# Nanobody recognition of a Bacteroidota toxin

Target, a toxin from Bacteroidota (possibly a single domain): MPKYDFLISIKAKEDLQRIWEYTFENWSENQADDYYLSIVNKIEQICDHPFSGIDCDFIRAGYRKAWIKSHVIFYRLASNHTIEIIRILHQKQDVNPDLFL

Starting binder, a 120-residue nanobody: EVQLVESGGGLVQAGGSLRLSCAASGFDIANNKSTWYRQAPGKEREWVAAIFLFFFPFYADSVKGRFTISRDNSKNTVYLQMNSLKPEDTAVYYCNVNPANGSKPGNKYWGQGTQVTVSS

In silico complex, binder last:
């Protein structure tokens, strides 16, 4: 029942801006806006159901992931009913520990 | 009827500051994406800064750290605070508002533009 708040990391903000820019350059502004909004809507869904993401302790303890279109949102539960959005990476990107530093 | 009225442009020395305003009427800016674009003579229009309904803004690399986009929902107005201005920032600045829904692309609204001239 309690809705979580979220914080978004500097790297995740950069990830989101790059996704918007790439979509803008390769398709259209409307498609870039729609894709950005779909990612933001997914973040809101995670705040409503913070345990709905898949546990990915293999990368780092406490991390979870959730899918949106061609991207994966990596997040963790922080204190005080807050989630932290760590990275937003393309689903085909090779995931290694350096991406989460 | 939807209108966007830009103001705040002018002539300023390098290193100076200007604040652009984009006052909207006929719709609520809080539920829309607002973007500042600029176009210098002989160059293509480029985006400068954008603010979405979900809060954090985007900035082109050329202005990051110097420009700040904001909005005042009570005045239905979007602002662009421009600090540490450079001659390269000389351009006509346009305000653009795009509805947040996934409907037709033709719902974008543009202002007439405001000239910013930065002298050495």
């Amino acid at each position: 029942m309690p809705k979580y708040d979220f914080l978004i990391s500097i790297k995740a903000k950069e990830d989101l801006q790059r996704i918007w820019e790439y979509t803008f350059e390769n398709w259209s502004e409307n498609q870039a806006d729609d894709y950005y909004l779909s990612i933001v809507n997914k973040i809101e869904q995670i705040c409503d159901h913070p345990f709905s993401g898949i546990d990915c302790d293999f990368i780092r303890a406490g991390y979870r992931k959730a899918w949106i279109k061609s991207h994966v949102i990596f997040y963790r539960l922080a204190s005080n009913h807050t989630i932290e959005i760590i990275r937003i990476l393309h689903q085909k990107q090779d995931v290694n520990p350096d991406l989460f530093l | 009827e939807v209108q966007l009225v830009e103001s705040g442009g002018g002539l300023v020395q390098a290193g100076g500051s200007l604040r652009l305003s984009c006052a909207a009427s006929g719709f609520d800016i809080a539920n829309n994406k607002s973007t500042w674009y600029r176009q210098a003579p002989g160059k293509e229009r480029e985006w400068v800064a954008a603010i979405f309904l979900f809060f954090f803004p985007f900035y082109a690399d050329s202005v990051k750290g110097r420009f700040t986009i904001s909005r005042d929902n009570s005045k239905n107005t979007v602002y662009l605070q421009m600090n540490s201005l450079k001659p390269e920032d000389t351009a006509v600045y346009y305000c653009n508002v795009n509805p947040a829904n996934g409907s037709k692309p033709g719902n974008k609204y543009w202002g007439q533009g405001t000239q910013v001239t930065v002298s050495s």

Residues are numbered sequentially along each chain, without an antibody numbering scheme. All structures and binding effects described here were computed, and none was measured in the laboratory.

The site was largely helical. Its hydrophobic face included target Leu16, Trp20 and Tyr36, with Phe6 and Ile8 on adjoining strands, and was covered by binder Phe52, Phe55, Phe56 and Phe58 of CDR2 and by framework Trp47. Nearby, an acidic patch formed by target Glu29 and Asp33 made salt bridges with binder Lys33 of CDR1.

Each design was made from, and compared with, the best one so far, called the reference. Mutations were carried forward only when a design became the new reference.

## CDR2 and the acidic patch

The first design placed tyrosine, tryptophan and proline at CDR2 positions Phe52, Phe54 and Phe56, respectively, and its predicted binding was far weaker. It could not be positioned reliably on the toxin. Phe52 had rested against target Trp20, Asp33 and Tyr36, and Phe56 against Ile8, Lys13 and Leu16. Disturbing both may have been costly, but no mutation could be singled out.

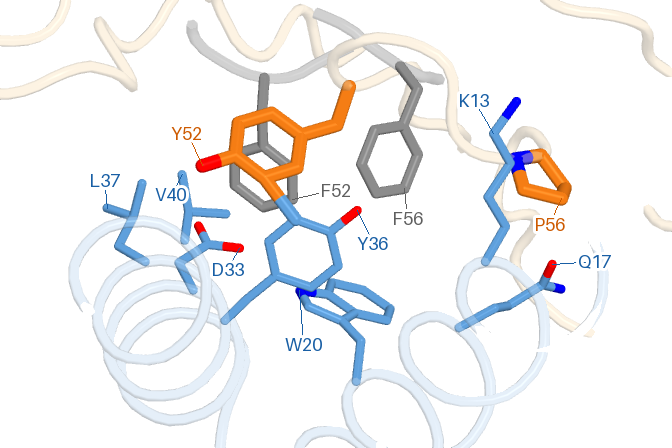
Tyrosine in place of Phe52 and proline in place of Phe56 near target Lys13, Trp20 and Tyr36, with old side chains gray, new ones orange and target residues blue. Only one of the repeated predictions is pictured each time, with dashes for its possible hydrogen bonds; the text counts only contacts that most of the models share.

Leucine in place of both Phe52 and Phe58, with serine in place of Tyr59, left predicted binding about the same. The leucines covered less of the target, and the backbone hydrogen bond from position 59 to target Gln17 disappeared. The nanobody shifted, however, and new contacts, including a backbone hydrogen bond from its Leu53 to target Tyr36, may have compensated.

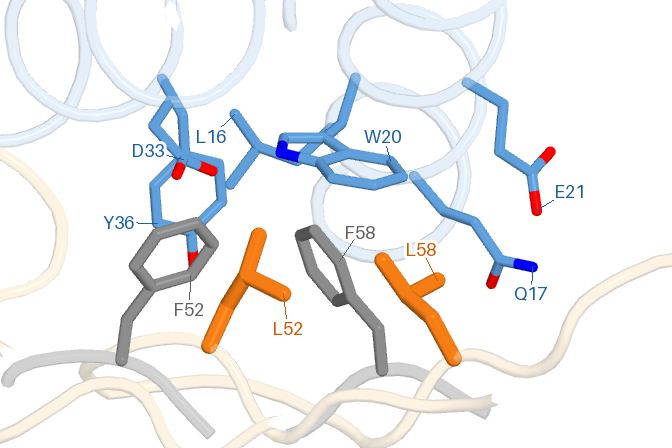
Leucine in place of Phe52 and Phe58, with target Leu16, Gln17, Trp20 and Tyr36.

Lysine in place of Asn98, in CDR3, was likewise expected to have little effect on affinity. It kept the hydrogen bond to target Asn30 and replaced the one to Asp33 with a salt bridge. Lost CDR2 contacts with target Phe6 and Leu16 perhaps offset any benefit.

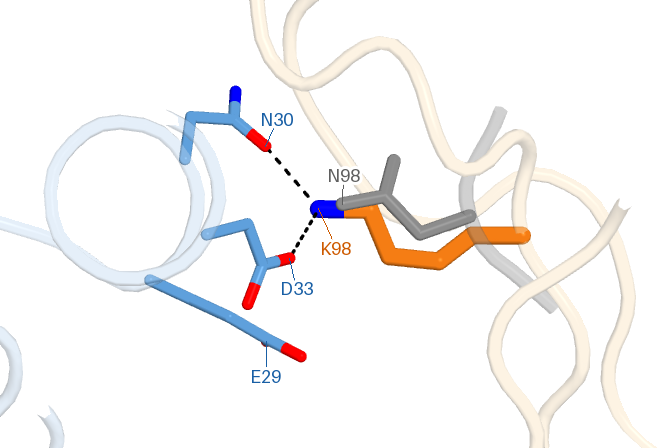
Lysine in place of Asn98, with target Glu29, Asn30 and Asp33.

Isoleucine in place of Phe58 was expected to reduce affinity, and no dependable binding mode emerged. The ring had spanned target Leu16, Gln17, Trp20 and Tyr36, a surface that a smaller side chain probably could not cover in this setting.

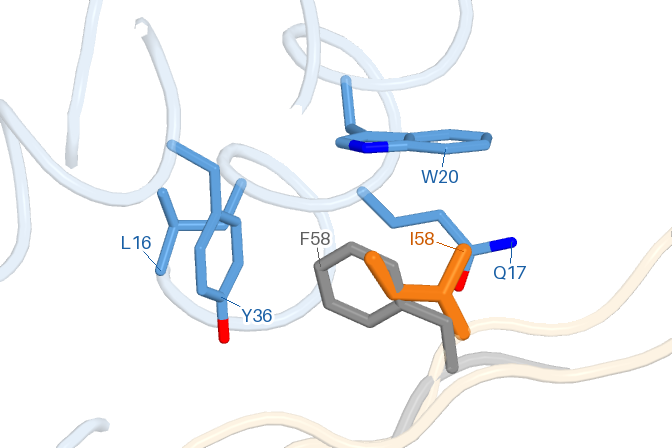
Isoleucine in place of Phe58, with target Leu16, Gln17, Trp20 and Tyr36.

With glutamine in place of Phe58, predicted binding was also weaker and the pose uncertain. A polar amide was presumably a poor substitute for the ring on this mostly hydrophobic surface.

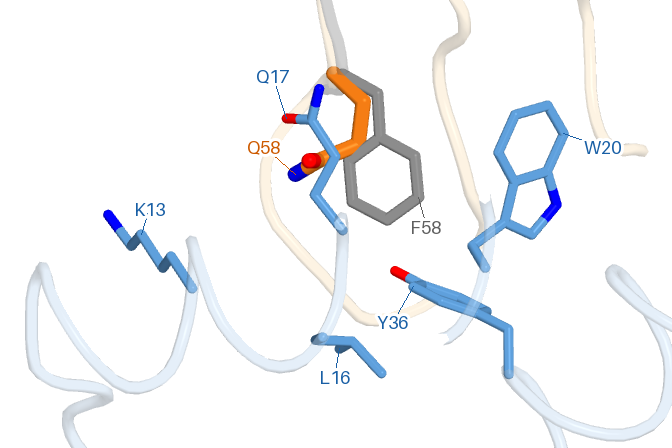
Glutamine in place of Phe58, laid onto the earlier design's pose, with target Leu16, Trp20 and Tyr36.

Leucine in place of Phe54 gave stronger predicted binding, and this design became the reference. The phenylalanine had only grazed target Glu44, whereas the leucine settled against target Phe6, Tyr36 and Val40 and made a backbone hydrogen bond to Tyr36. A nearly idle position had apparently been recruited to the hydrophobic face.

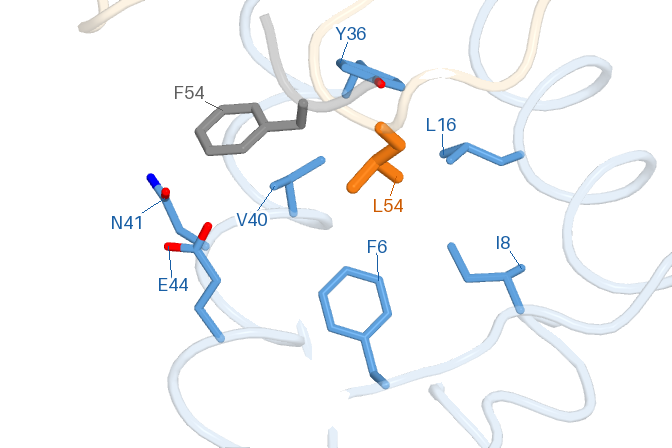
Leucine in place of Phe54, with target Phe6, Tyr36, Val40 and Glu44.

## CDR3 and the flanks of CDR2

Arginine in place of Asn101, in CDR3, was expected to reduce affinity. Where asparagine had brushed target Leu37, arginine formed a hydrogen bond to Asn41 and a salt bridge with Glu44. Although CDR2 gained other contacts, binder Phe52 left target Trp20 and binder Phe58 left target Leu16, suggesting that peripheral polar bonds came at the expense of central packing.

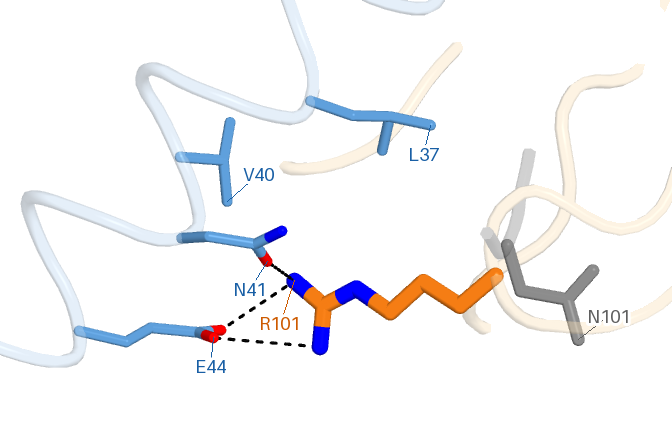
Arginine in place of Asn101, with target Leu37, Asn41 and Glu44.

When leucine in place of Phe52 was tested alone, predicted binding was far weaker. Position 52 kept target Tyr36 but lost Trp20, and binder Phe58 again lost target Leu16. The ring probably served to bridge the two target aromatics. Leucine had reached both in the earlier, shifted design, which may explain why it was tolerated there.

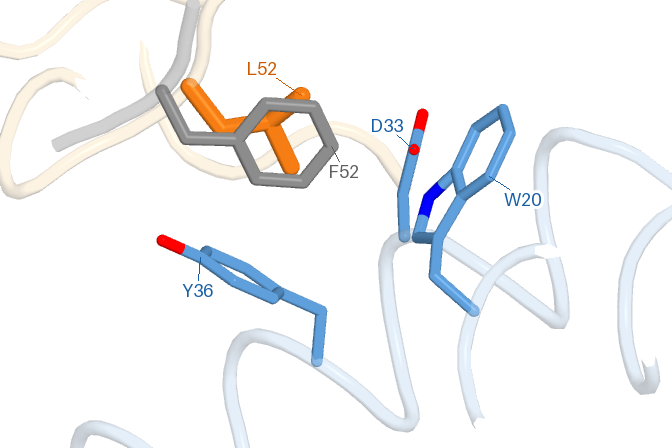
Leucine in place of Phe52, with target Trp20, Asp33 and Tyr36.

Serine in place of Gly102, in CDR3, left predicted binding essentially unchanged. This previously unengaged position gained a hydrogen bond to target Asp34 while binder Asn98 lost its bond to target Asp33, apparently an even exchange.

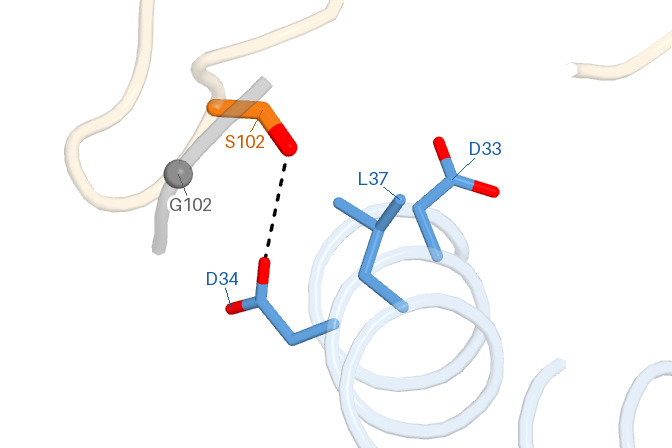
Serine in place of Gly102, with the old binder laid onto the new pose, near target Asp33 and Asp34.

Tryptophan in place of Tyr59, in CDR2, was expected to reduce affinity sharply, and the design had no trustworthy pose. Tyr59 had bonded to target Gln17 through its backbone, so the contacts did not explain the loss. Since serine had been tolerated in combination, the indole's bulk was a possible cause.

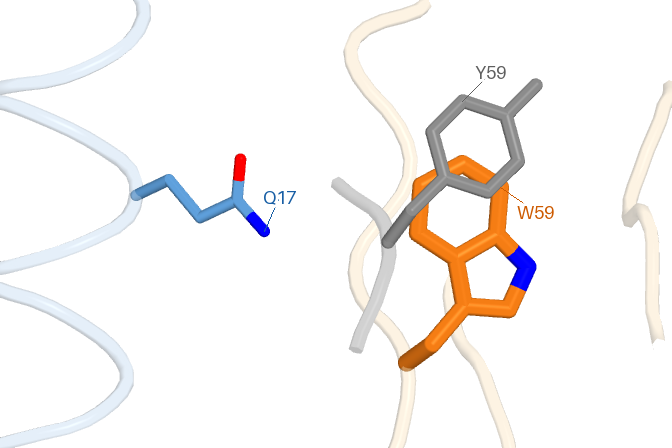
Tryptophan in place of Tyr59, with target Gln17.

The next design combined isoleucine in place of Phe52, tryptophan in place of Tyr59 and lysine in place of Asn98. Predicted binding was far weaker, again without a reliable pose. Trp59 alone could have accounted for this, although removing the ring between target Trp20 and Tyr36 may have contributed.

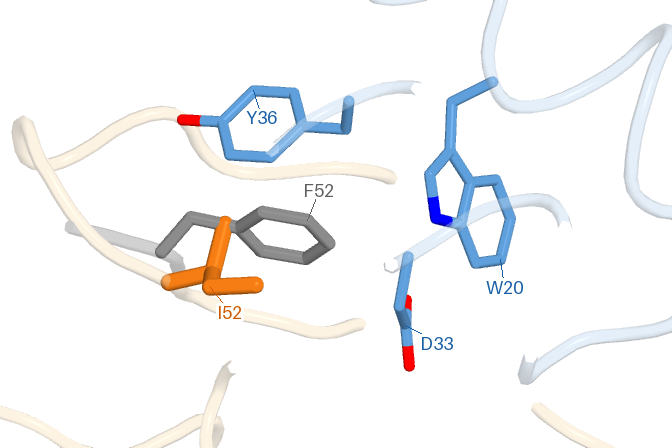
Isoleucine in place of Phe52, with target Trp20, Asp33 and Tyr36.

## The three loops around target Asp33 and Tyr36

Proline in place of Leu53, isoleucine in place of Phe58 and leucine in place of Ala100 were together expected to enhance affinity, and the design became the reference. Pro53 gave up packing against target Leu37, while Leu100 brought CDR3 onto target Asp33 and Tyr36. The pose shifted: Ile58 lay against target Gln17, Trp20 and Glu21, and binder Phe55 gained target Lys13, Leu16 and Gln17. Phe55 thus seemed to take over ground vacated by Phe58, which could explain why isoleucine was now acceptable. The gain could not be assigned to any one mutation.

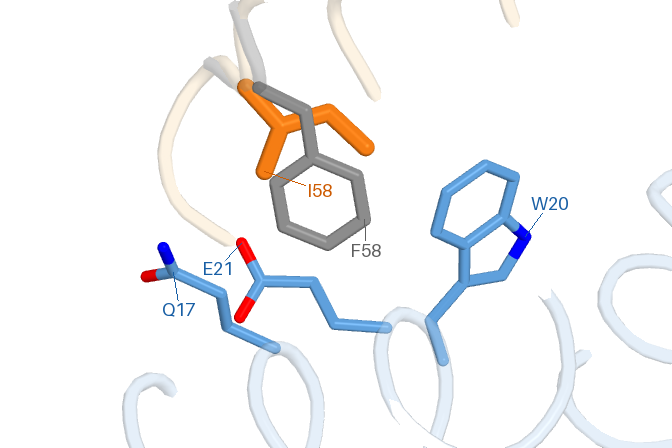
Isoleucine in place of Phe58, with the old binder laid onto the new pose, near target Gln17, Trp20 and Glu21.

Valine in place of Phe56 weakened predicted binding. The ring had lain against target Lys13, whereas valine touched Gln17 instead, probably being too short to cover the lysine's aliphatic stem.

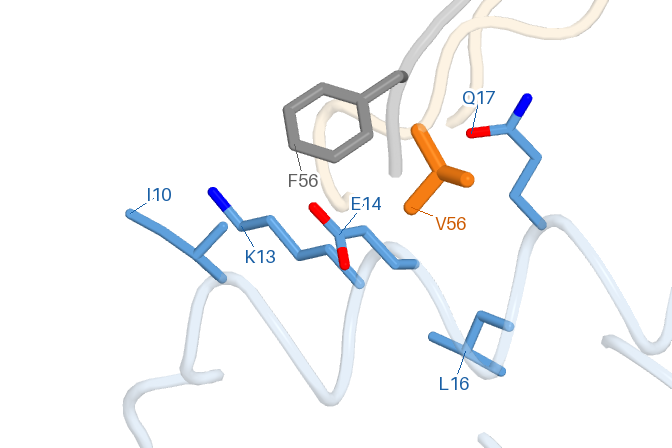
Valine in place of Phe56, with target Lys13, Glu14 and Gln17.

With arginine in place of Lys33, in CDR1, predicted binding was far weaker. The salt bridges to target Glu29 and Asp33 persisted, but binder Trp47 lost target Phe24. The larger guanidinium group may have displaced its neighbours, though the contacts hardly explained so large an effect.

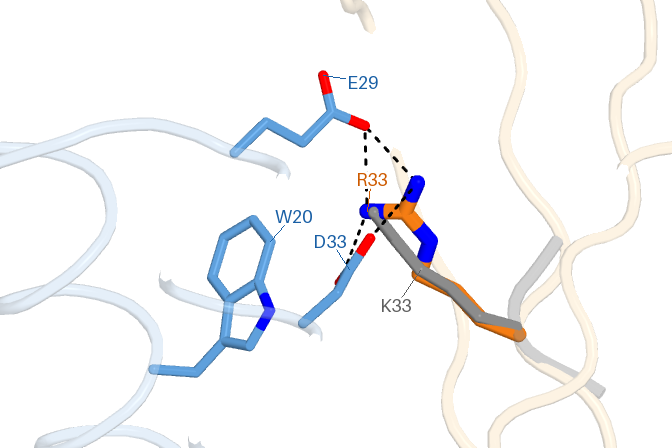
Arginine in place of Lys33, with target Trp20, Glu29 and Asp33.

## CDR2 from position 53 to 58

Threonine in place of Pro53, phenylalanine in place of Leu54 and alanine in place of Pro57 were jointly expected to reduce affinity. Positions 53 and 57 remained marginal to the interface. Phe54 added target Ile8 and Leu16 but lacked the backbone bond to Tyr36, and binder Phe55 surrendered target Lys13, Leu16 and Gln17, partly to binder Phe56. Either the larger ring or the loss of the rigid prolines could have rearranged the loop.

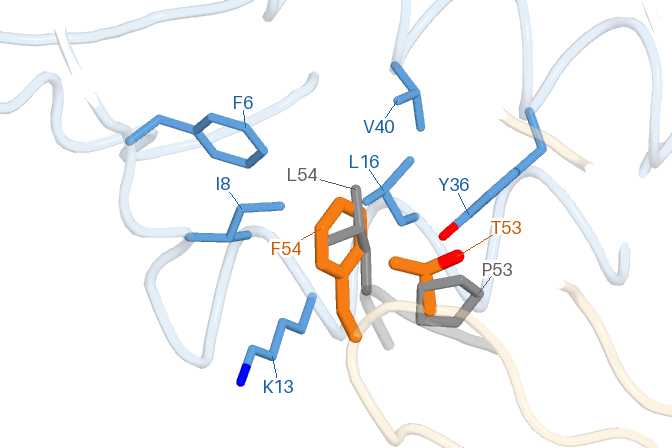
Phenylalanine in place of Leu54 and threonine in place of Pro53, with target Phe6, Leu16, Tyr36 and Val40.

Isoleucine in place of Phe55, leucine in place of Phe56 and valine in place of Ile58 made little difference to predicted binding. Val58 kept the contacts of isoleucine, but Ile55 lost target Lys13 and Trp20, and Leu56 moved from Lys13 to Gln17. A new backbone hydrogen bond from binder Pro57 to target Gln17 may have helped to balance these losses.

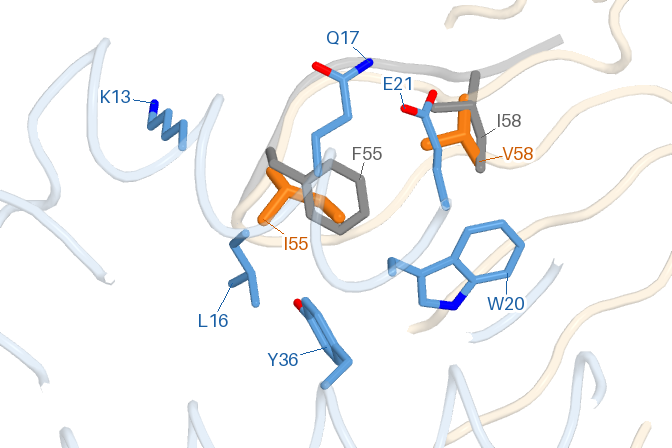
Isoleucine in place of Phe55 and valine in place of Ile58, with target Lys13, Gln17, Trp20 and Glu21.

Valine in place of Ile58, on its own, was expected to enhance affinity and was carried forward. It kept target Trp20 and Glu21 but released Gln17, and binder Asn98 lost its bond to target Asp33. No new contact explained the gain, although a smaller residue may have fitted more comfortably beside Phe55. The result suggested that the mutations at 55 and 56 had masked this benefit in the preceding design.

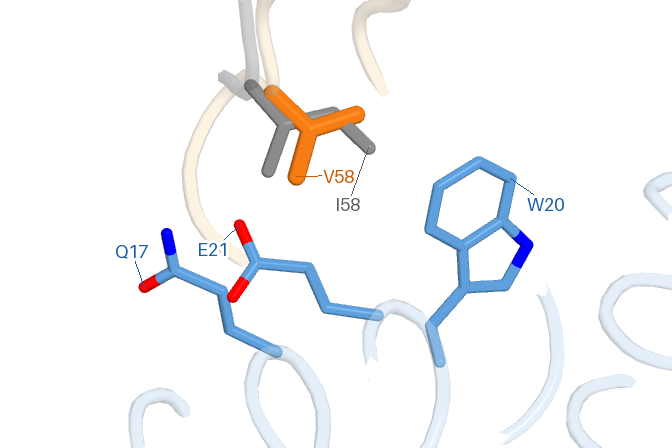
Valine in place of Ile58, with target Gln17, Trp20 and Glu21.

## The interface as a whole

That design was the best overall, carrying Pro53, Leu54, Val58 and Leu100. Its interface was modelled with confidence, and its predicted binding was far stronger than that of the starting nanobody.

Final binder: EVQLVESGGGLVQAGGSLRLSCAASGFDIANNKSTWYRQAPGKEREWVAAIFPLFFPVYADSVKGRFTISRDNSKNTVYLQMNSLKPEDTAVYYCNVNPLNGSKPGNKYWGQGTQVTVSS

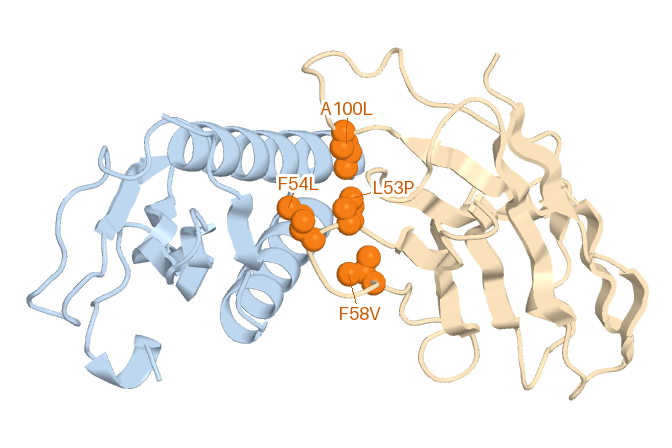
The final complex, with the target pale blue, the binder pale orange and side chains that differ from the start as orange spheres.

The predictions favored broad hydrophobic coverage around target Trp20 and Tyr36. On the binder, this meant phenylalanine at 52 to bridge those rings, leucine at 54 against target Phe6, Ile8, Tyr36 and Val40, and phenylalanines at 55 and 56 along the helix bearing target Lys13. Position 58 favored a ring in the starting pose, but small, hydrophobic valine once Phe55 had spread across that helix. Binder Pro53 and Leu100 were supported only as part of a combination.

At the acidic patch, the predictions favored lysine at binder position 33, with framework Tyr37 bonding to target Glu29 and framework Trp47 lying against target Trp20 and Phe24. They argued against arginine at binder position 33 or 101, tryptophan at 59, glutamine at 58, and shrinking Phe52 or Phe56 in isolation. Added polar bonds from CDR3 brought no predicted gain, and were not worth any loss of packing on the hydrophobic face.